Client: The target is Mini-ribonuclease 3 from Cyanobacteriota: MDPVQIRSLSLEALAYLGDAVWELHVRTRVLLPPRRLQWLHGDTVACVRASAQAKLATCLSPHLTVEEADWLRRGRNAGGTVPRRLDPATYRLATAFEALLGYLFLADRDRLGVILHLCDEFQHHHGPDTPSPEA

The starting nanobody, numbered sequentially along its chain, is: EVQLVESGGRLVRTGGSLRLSCAASGLTLSTQLMSWFRQAPGKEREVVADILVNTGLSWHADFVKGRFTISRDNAKNTVYLQMNSLKPEDTAVYYCARLGGFLYPTYSHWGQGTQVTVSS

Computed backbone of the complex, before any changes:
């Protein structure tokens, strides 16, 4: 799919795809013994709930490219229907998180891998140790 | 076309310091996660530190915390490992690597390695 086609997709269409991407990532964390599984605790089956995704979007925000951050901004500003039991800001940010993942799955799977790695670090580790001096 | 080149490995005495460099070509590091690994003779390769190059967020293995620091210089497209308080058990070939892939995230590119030897 070329870049113009991808950017023409609705936020909701990308979130639809990103929901599956996130679910697949969460499930694969427990199946393989790569270095990352050594960092996960026994309760690491990630909650796919809107509140967890919204927190991840917030933690990701300072580490995104301009283009990636634009997807989060568009999701936060969306006016669609929100389920009654959910806070609208939380739901919109969770949808934006999924749309970002859907976008990266289509546009840049290596960058998707970096973003998912960060998500794992934010959910299941203490924060990063220290920024580089050049940061 | 992506190349990672480590340098700076040498013989140092116990308690000494050393800085390793990993210069990248064919790839701008700013959106990447980069790692240092090491492999001692007869042992499995193990991660030493990770860095998200654009912001400098980093993680260090427990066995090097307080002694080693990963860093970067975006202008030079280079990642570093500052190694202090070196011990004989730090003797290994040190590699830099780039995280790639989605479903099974693996290190898609590796440097050739640089030998660090710590003498008593």
């Amino acid at each position: 799919m070329d870049p113009v086609q991808i950017r023409s997709l609705s936020l909701e269409a990308l979130a639809y795809l990103g929901d599956a991407v996130w679910e697949l990532h969460v499930r694969t964390r427990v199946l393989l013994p790569p270095r990352r599984l050594q960092w996960l605790h026994g309760d690491t089956v990630a909650c796919v709930r809107a509140s967890a995704q919204a927190k991840l979007a917030t933690c990701l925000s300072p580490h995104l490219t301009v283009e990636e951050a634009d997807w989060l901004r568009r999701g936060r500003n969306a006016g669609g229907t929100v389920p009654r039991r959910l806070d609208p800001a939380t739901y919109r940010l969770a949808t934006a998180f999924e749309a970002l993942l859907g976008y990266l799955f289509l546009a840049d799977r290596d960058r998707l891998g970096v973003i998912l790695h960060l998500c794992d670090e934010f959910q299941h580790h203490h924060g990063p140790d220290t920024p580089s001096p050049e940061a | 076309e992506v190349q990672l080149v480590e340098s700076g490995g040498r013989l140092v005495r116990t308690g000494g310091s050393l800085r390793l460099s990993c210069a990248a070509s064919g790839l701008t590091l700013s959106t990447q996660l980069m790692s240092w690994f090491r492999q001692a003779p007869g042992k499995e390769r193990e991660v030493v530190a990770d860095i998200l190059v654009n912001t400098g967020l980093s993680w260090h293995a427990d066995f090097v915390k307080g002694r080693f620091t990963i860093s970067r210089d975006n202008a030079k497209n280079t990642v570093y490992l500052q190694m202090n308080s070196l011990k004989p058990e730090d003797t290994a070939v040190y590699y830099c690597a780039r995280l790639g892939g989605f479903l099974y995230p693996t290190y898609s590119h590796w440097g050739q390695g640089t030998q660090v030897t710590v003498s008593s």

Consultant: Every structure and outcome here comes from computational prediction, with nothing measured in a lab.

Client: The first step is R98Y in the binder's CDR3, where the arginine forms a salt bridge with target D110. What happens?

Consultant: The variant is predicted to bind worse. Y98 makes no consistent contact with the target, and the likely cost is the lost charge pair, which a neutral ring cannot replace. The starting design remains the parent sequence, on which the next substitution is made.

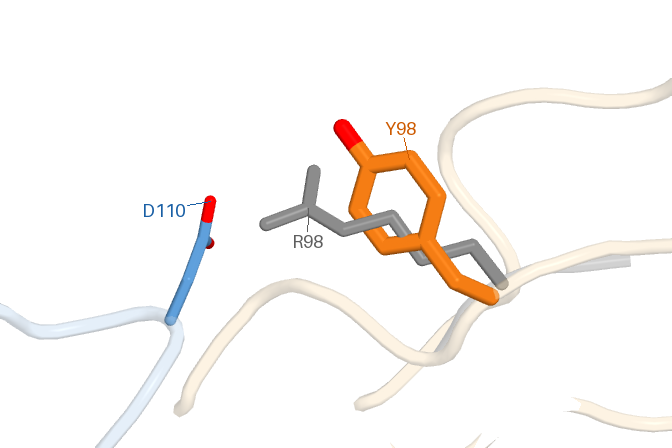
R98Y is shown near target D110, with the old side chain gray, the new one orange and target residues blue, as in all close-ups. These views use one predicted model apiece and draw its polar contacts as dashes; the discussion ignores those that don't recur across predictions.

Client: In CDR2, T55 rests against target H63 and hydrogen-bonds to it. What about T55N?

Consultant: The modelled interface deteriorates, so T55 stays. The variant has no reliable placement on the target. Asparagine can also form hydrogen bonds, so threonine's shape and reach may be what suit this histidine.

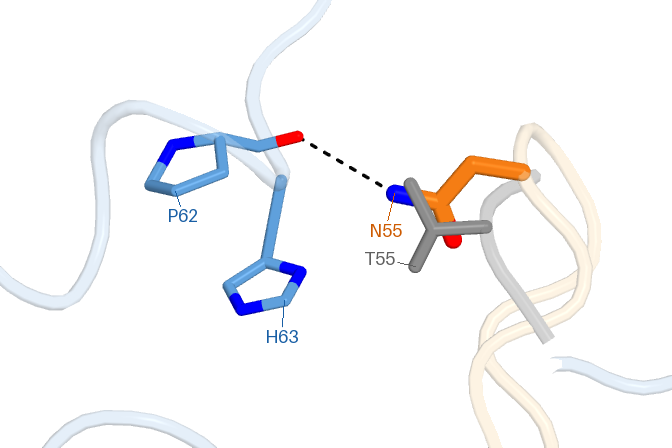
T55N is shown with target P62 and H63.

Client: L52, also in CDR2, lies against target H63 and L118. How does L52I fare?

Consultant: It is predicted to bind worse and is dropped. Its position is too uncertain to assign contacts, though branching closer to the backbone may fit this helical surface less well.

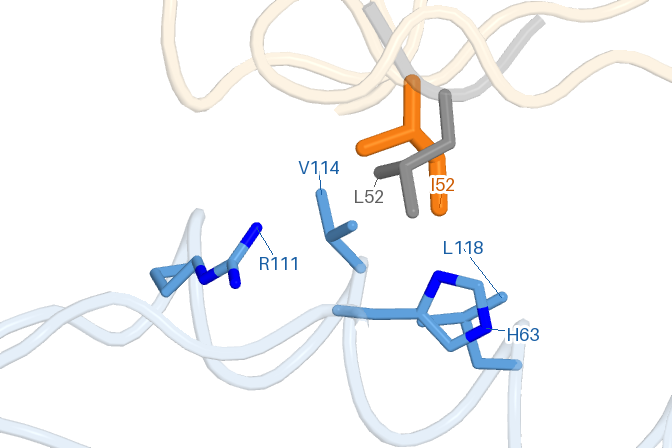
L52I appears among target H63, R111, V114 and L118.

Client: L57G removes a CDR2 side chain that touches target H63 and P128. What follows?

Consultant: Predicted binding is about the same, and the parent sequence stands. The binder shifts, G57 grazes target W39, and several contacts with H63 disappear. Meanwhile, binder D50 gains a salt bridge to target R36, and binder N54 forms a different hydrogen bond to H63. These gains may offset the losses.

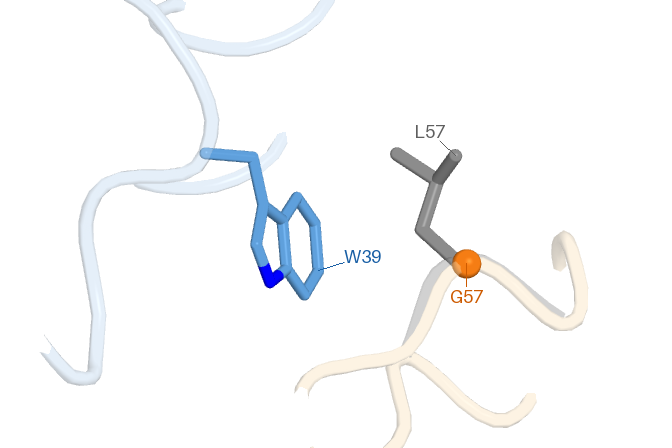
L57G is shown near target W39, with the old binder laid onto the new pose.

Client: Suppose that leucine changes by L57F, together with G100Y at a CDR3 glycine that only brushes target D110?

Consultant: The pair is predicted to bind worse, and neither is kept. No dependable arrangement emerges. Either added ring could crowd the interface, but their effects cannot be separated.

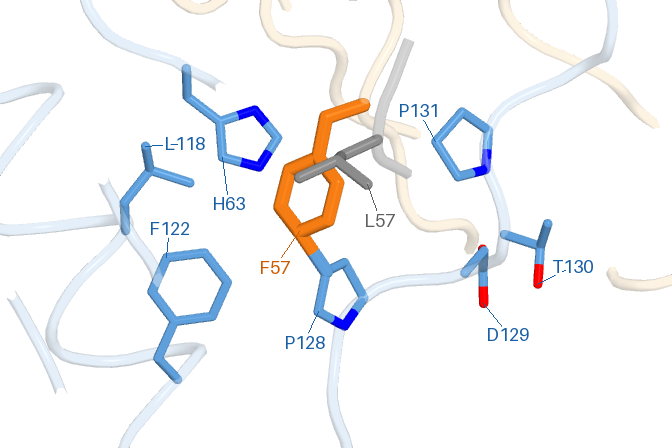
L57F is shown with target residues including H63, L118, F122 and P128.

Client: Next come G56E and G101L. G56 in CDR2 has no stable target contact, while G101 in CDR3 hydrogen-bonds through its backbone to target D110. What is the result?

Consultant: The modelled interface deteriorates sharply, so both glycines stay. The binder cannot be placed with confidence. A side chain at 101 might obstruct the backbone's approach to D110, although G56E could also contribute.

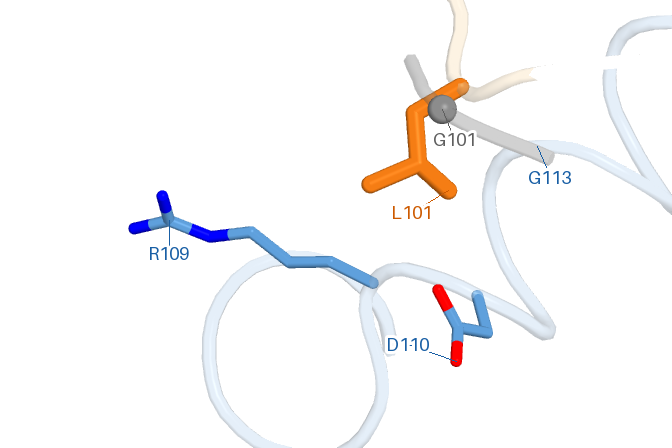
G101L appears beside target R109, D110 and G113.

Client: D50 in CDR2 sits close to another negative charge, target E121. What does D50Y do, combined with G56K at that noncontacting glycine?

Consultant: This variant is predicted to bind far worse and is set aside. Its contacts are unresolved, leaving the cause open. Removing the like charge may not make up for a bulky ring at 50 or the loss of a flexible glycine at 56.

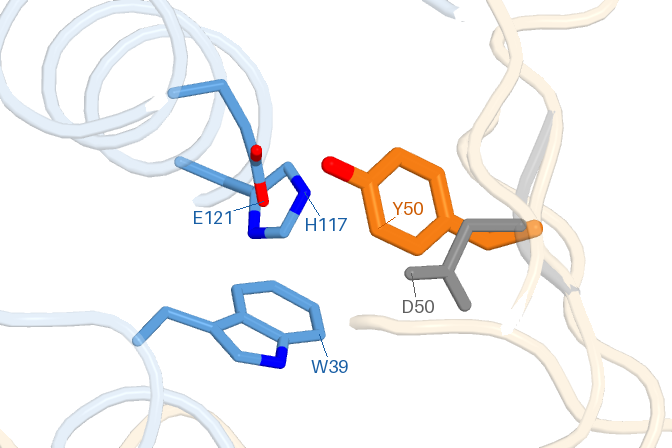
D50Y is laid onto the earlier design's pose, near target W39, H117 and E121.

Client: L99 in CDR3 leans on target H117. How about L99P?

Consultant: Predicted binding is worse, and the parent sequence is unchanged. There is no trustworthy pose to inspect, but proline restricts the backbone and probably cannot cover the histidine as leucine does.

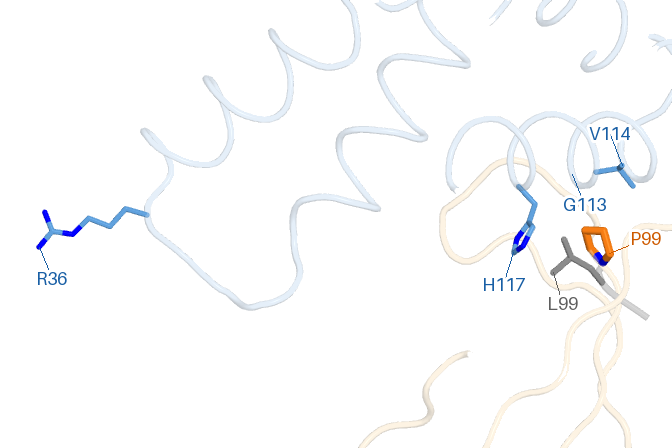
L99P is shown with target R36, G113, V114 and H117.

Client: What about D50K with L52Y? The aspartate is the one near target E121, and the leucine contacts target H63 and L118.

Consultant: The modelled interface improves, and both substitutions enter the parent sequence. In a shifted pose, K50 forms a salt bridge with E121 and lies against target H117, while Y52 covers target V114 and L118. Turning repulsion into attraction plausibly helps, as may laying a broad ring on nonpolar helix residues. This step cannot credit either substitution alone.

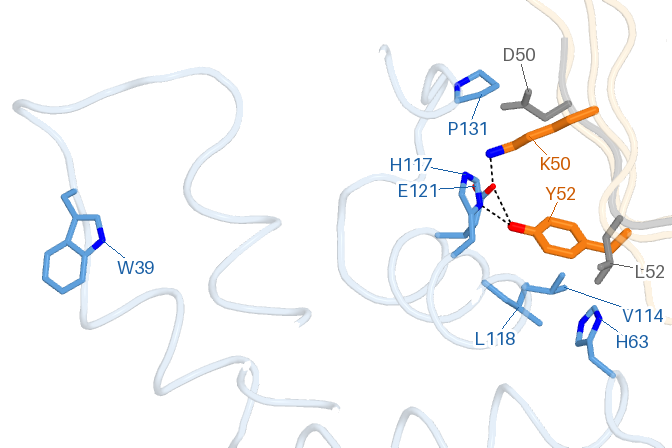
D50K and L52Y appear with target residues including V114, H117, L118 and E121.

Client: In CDR3, L103 touches target L24, and P105 has no consistent partner. What comes of L103I with P105G?

Consultant: Predicted binding is essentially unchanged, so neither is adopted. The binder moves, I103 loses L24, and G105 skims target H117, D129 and T130. Binder F102 loses target L116, but Y52 gains contact with target H117, including a hydrogen bond to its backbone, and L99 reaches target G113. The exchange seems to be roughly even.

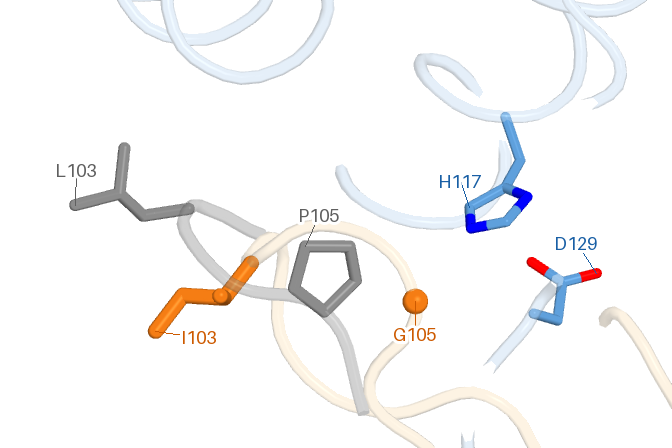
L103I and P105G are shown with target H117 and D129, the old binder laid onto the new pose.

Client: And G101K alone, at the glycine whose backbone bonds to target D110?

Consultant: It is predicted to bind far worse, so G101 stays. The pose changes and K101 hardly meets D110, despite their opposite charges. This site probably depends on a close backbone approach, which glycine's small size and flexibility allow.

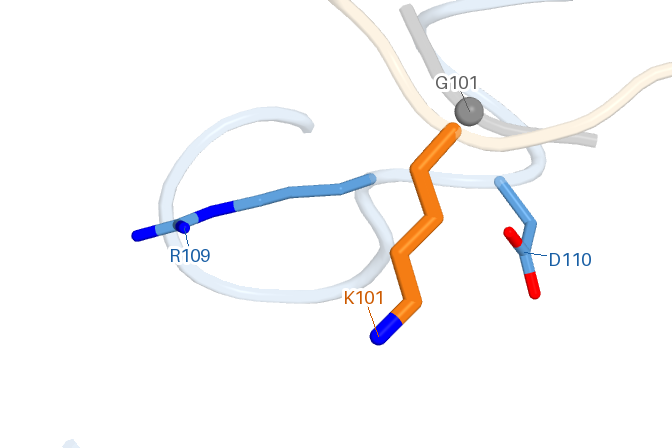
G101K appears beside target R109 and D110.

Client: Binder Y52 now rests on target V114 and L118. What does Y52D do?

Consultant: The modelled interface deteriorates greatly, and the tyrosine is retained. D52 hydrogen-bonds to target H63, but the binder shifts and its T55 loses its own bond to that histidine. A short, charged side chain is probably a poor cover for the nonpolar patch.

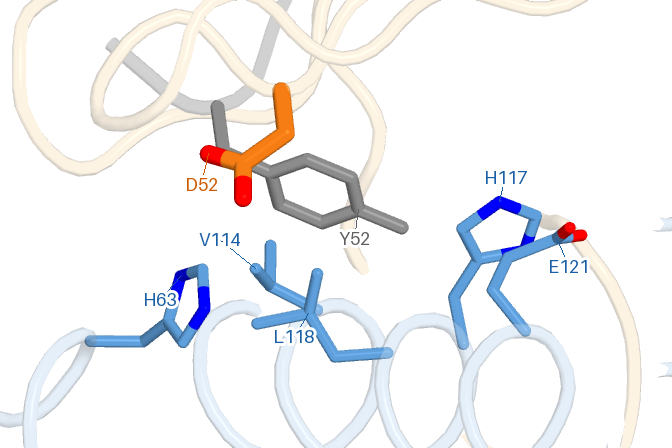
Y52D is shown among target H63, V114, H117, L118 and E121.

Client: Q32 in CDR1 makes no lasting contact with the target. How does Q32F turn out?

Consultant: The variant is predicted to bind worse and is not kept. F32 reaches target D110 and V114, while neighboring binder L33 loses V114. The ring may displace a useful contact, and it also puts a nonpolar surface against a charged residue.

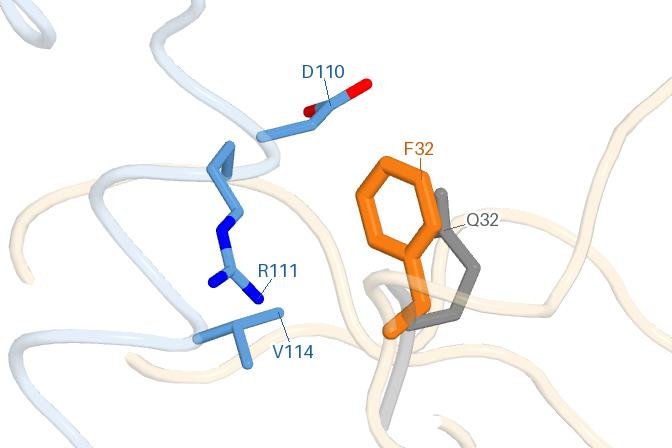
Q32F appears with target D110, R111 and V114.

Client: L99Q and G101R change the leucine on target H117 and the glycine bonded to target D110. What happens together?

Consultant: Predicted binding is much worse, and both are discarded. No clear pose emerges. The earlier G101K result suggests that arginine at 101 could be enough to cause this, so the glutamine's share is unknown.

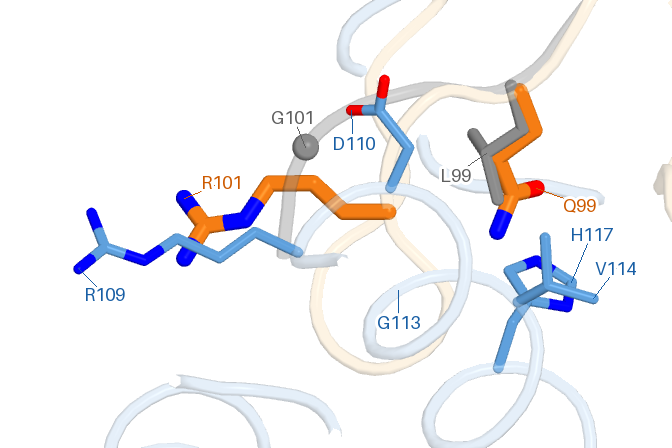
L99Q and G101R are laid onto the earlier design's pose, near target residues including D110 and H117.

Client: What about T55V with Y107G? T55 touches and hydrogen-bonds to target H63, while Y107 in CDR3 has no regular target contact.

Consultant: The modelled interface deteriorates severely, leaving the parent sequence as it is. The new contacts are uncertain. Valine keeps threonine's shape but lacks its bonding hydroxyl, and removing the tyrosine might unsettle CDR3. Either or both could matter.

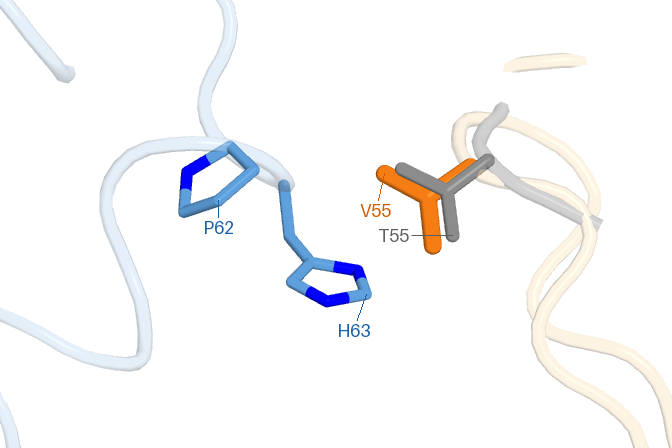
T55V is laid onto the earlier design's pose, beside target P62 and H63.

Client: Returning to the leucine against target H117, what does L99D give?

Consultant: It is predicted to bind far worse and is dropped, with no credible placement on the target. Aspartate can pair with histidine in principle, but here it removes nonpolar surface and may be costly to bury.

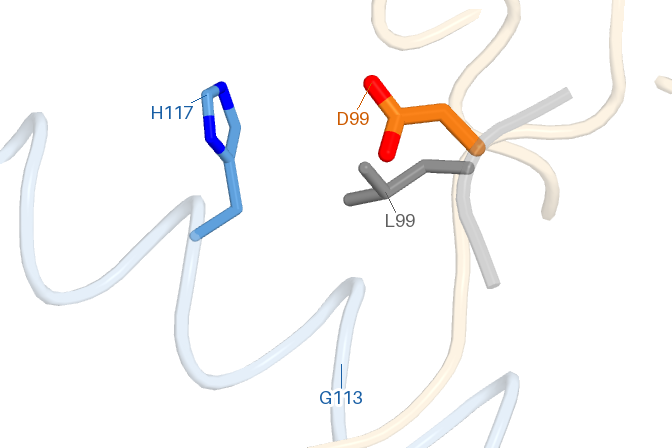
L99D is shown with target G113 and H117.

Client: L33 in CDR1 sits against target V114 and H117, and N54 in CDR2 now only brushes target H63. How do L33R and N54S fare?

Consultant: The modelled interface deteriorates markedly, so neither goes forward. The contacts cannot be read reliably. A long, charged arginine may suit the surface around V114 poorly, but the serine's effect is not isolated.

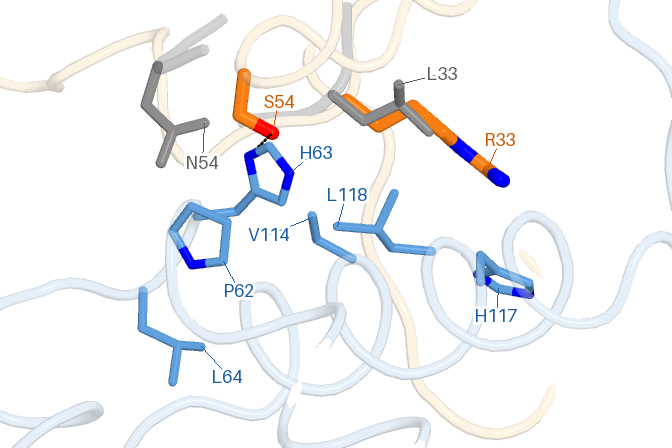
L33R and N54S appear with target residues including H63, V114 and H117.

Client: And L99F, again replacing the leucine on target H117?

Consultant: This variant is predicted to bind better and becomes the parent sequence. F99 still lies against H117, so the contact partner alone does not explain the gain. A flat aromatic ring may cover the histidine more fully, which would fit the losses with the smaller proline and aspartate.

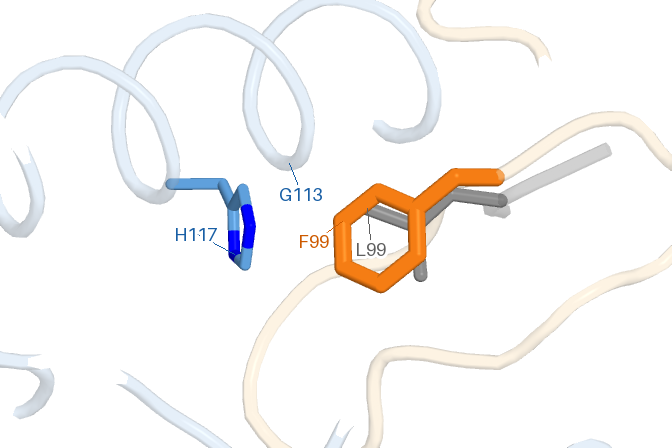
L99F is shown with target G113 and H117.

Client: Which design comes out best overall?

Consultant: The one carrying D50K, L52Y and L99F, which has a confidently modelled interface and is predicted to bind far better than the start: EVQLVESGGRLVRTGGSLRLSCAASGLTLSTQLMSWFRQAPGKEREVVAKIYVNTGLSWHADFVKGRFTISRDNAKNTVYLQMNSLKPEDTAVYYCARFGGFLYPTYSHWGQGTQVTVSS

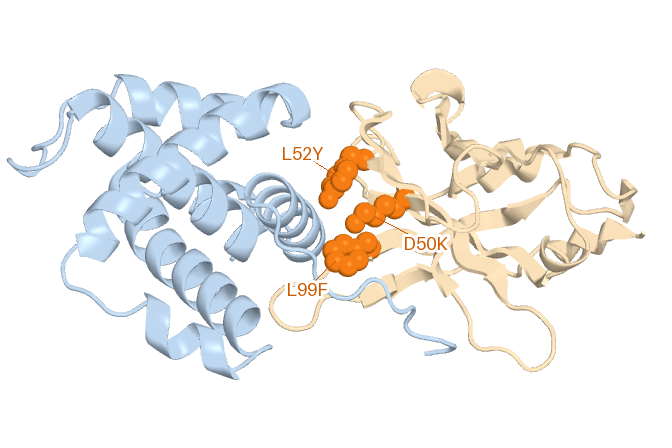
The whole final complex shows the target in pale blue and the binder in pale orange, with the side chains from D50K, L52Y and L99F as orange spheres.

Client: So what does this target want from a binder?

Consultant: The predictions favor covering the target helix that bears V114, H117, L118 and E121. On the binder, that means leucine at 33, phenylalanine at 99, and the jointly introduced lysine at 50 and tyrosine at 52. In the best design, both of the latter engage target E121, through a salt bridge and a hydrogen bond respectively.

On one side, target D110 pairs with a positive arginine at binder 98 and the backbone of glycine 101, while binder T31 meets target R111. On the other, target H63 hydrogen-bonds with the binder's small, polar N54 and T55. Binder F102 occupies a hydrophobic patch of target V21, L24, F105, L112 and L116, though no step tests it. Binder L57 and L103 appear more tolerant of change.

The predictions argue against a long side chain at binder 101, aspartate at 52 or 99, proline at 99 and phenylalanine at 32, and against giving up the charge of R98 or the threonine at 55.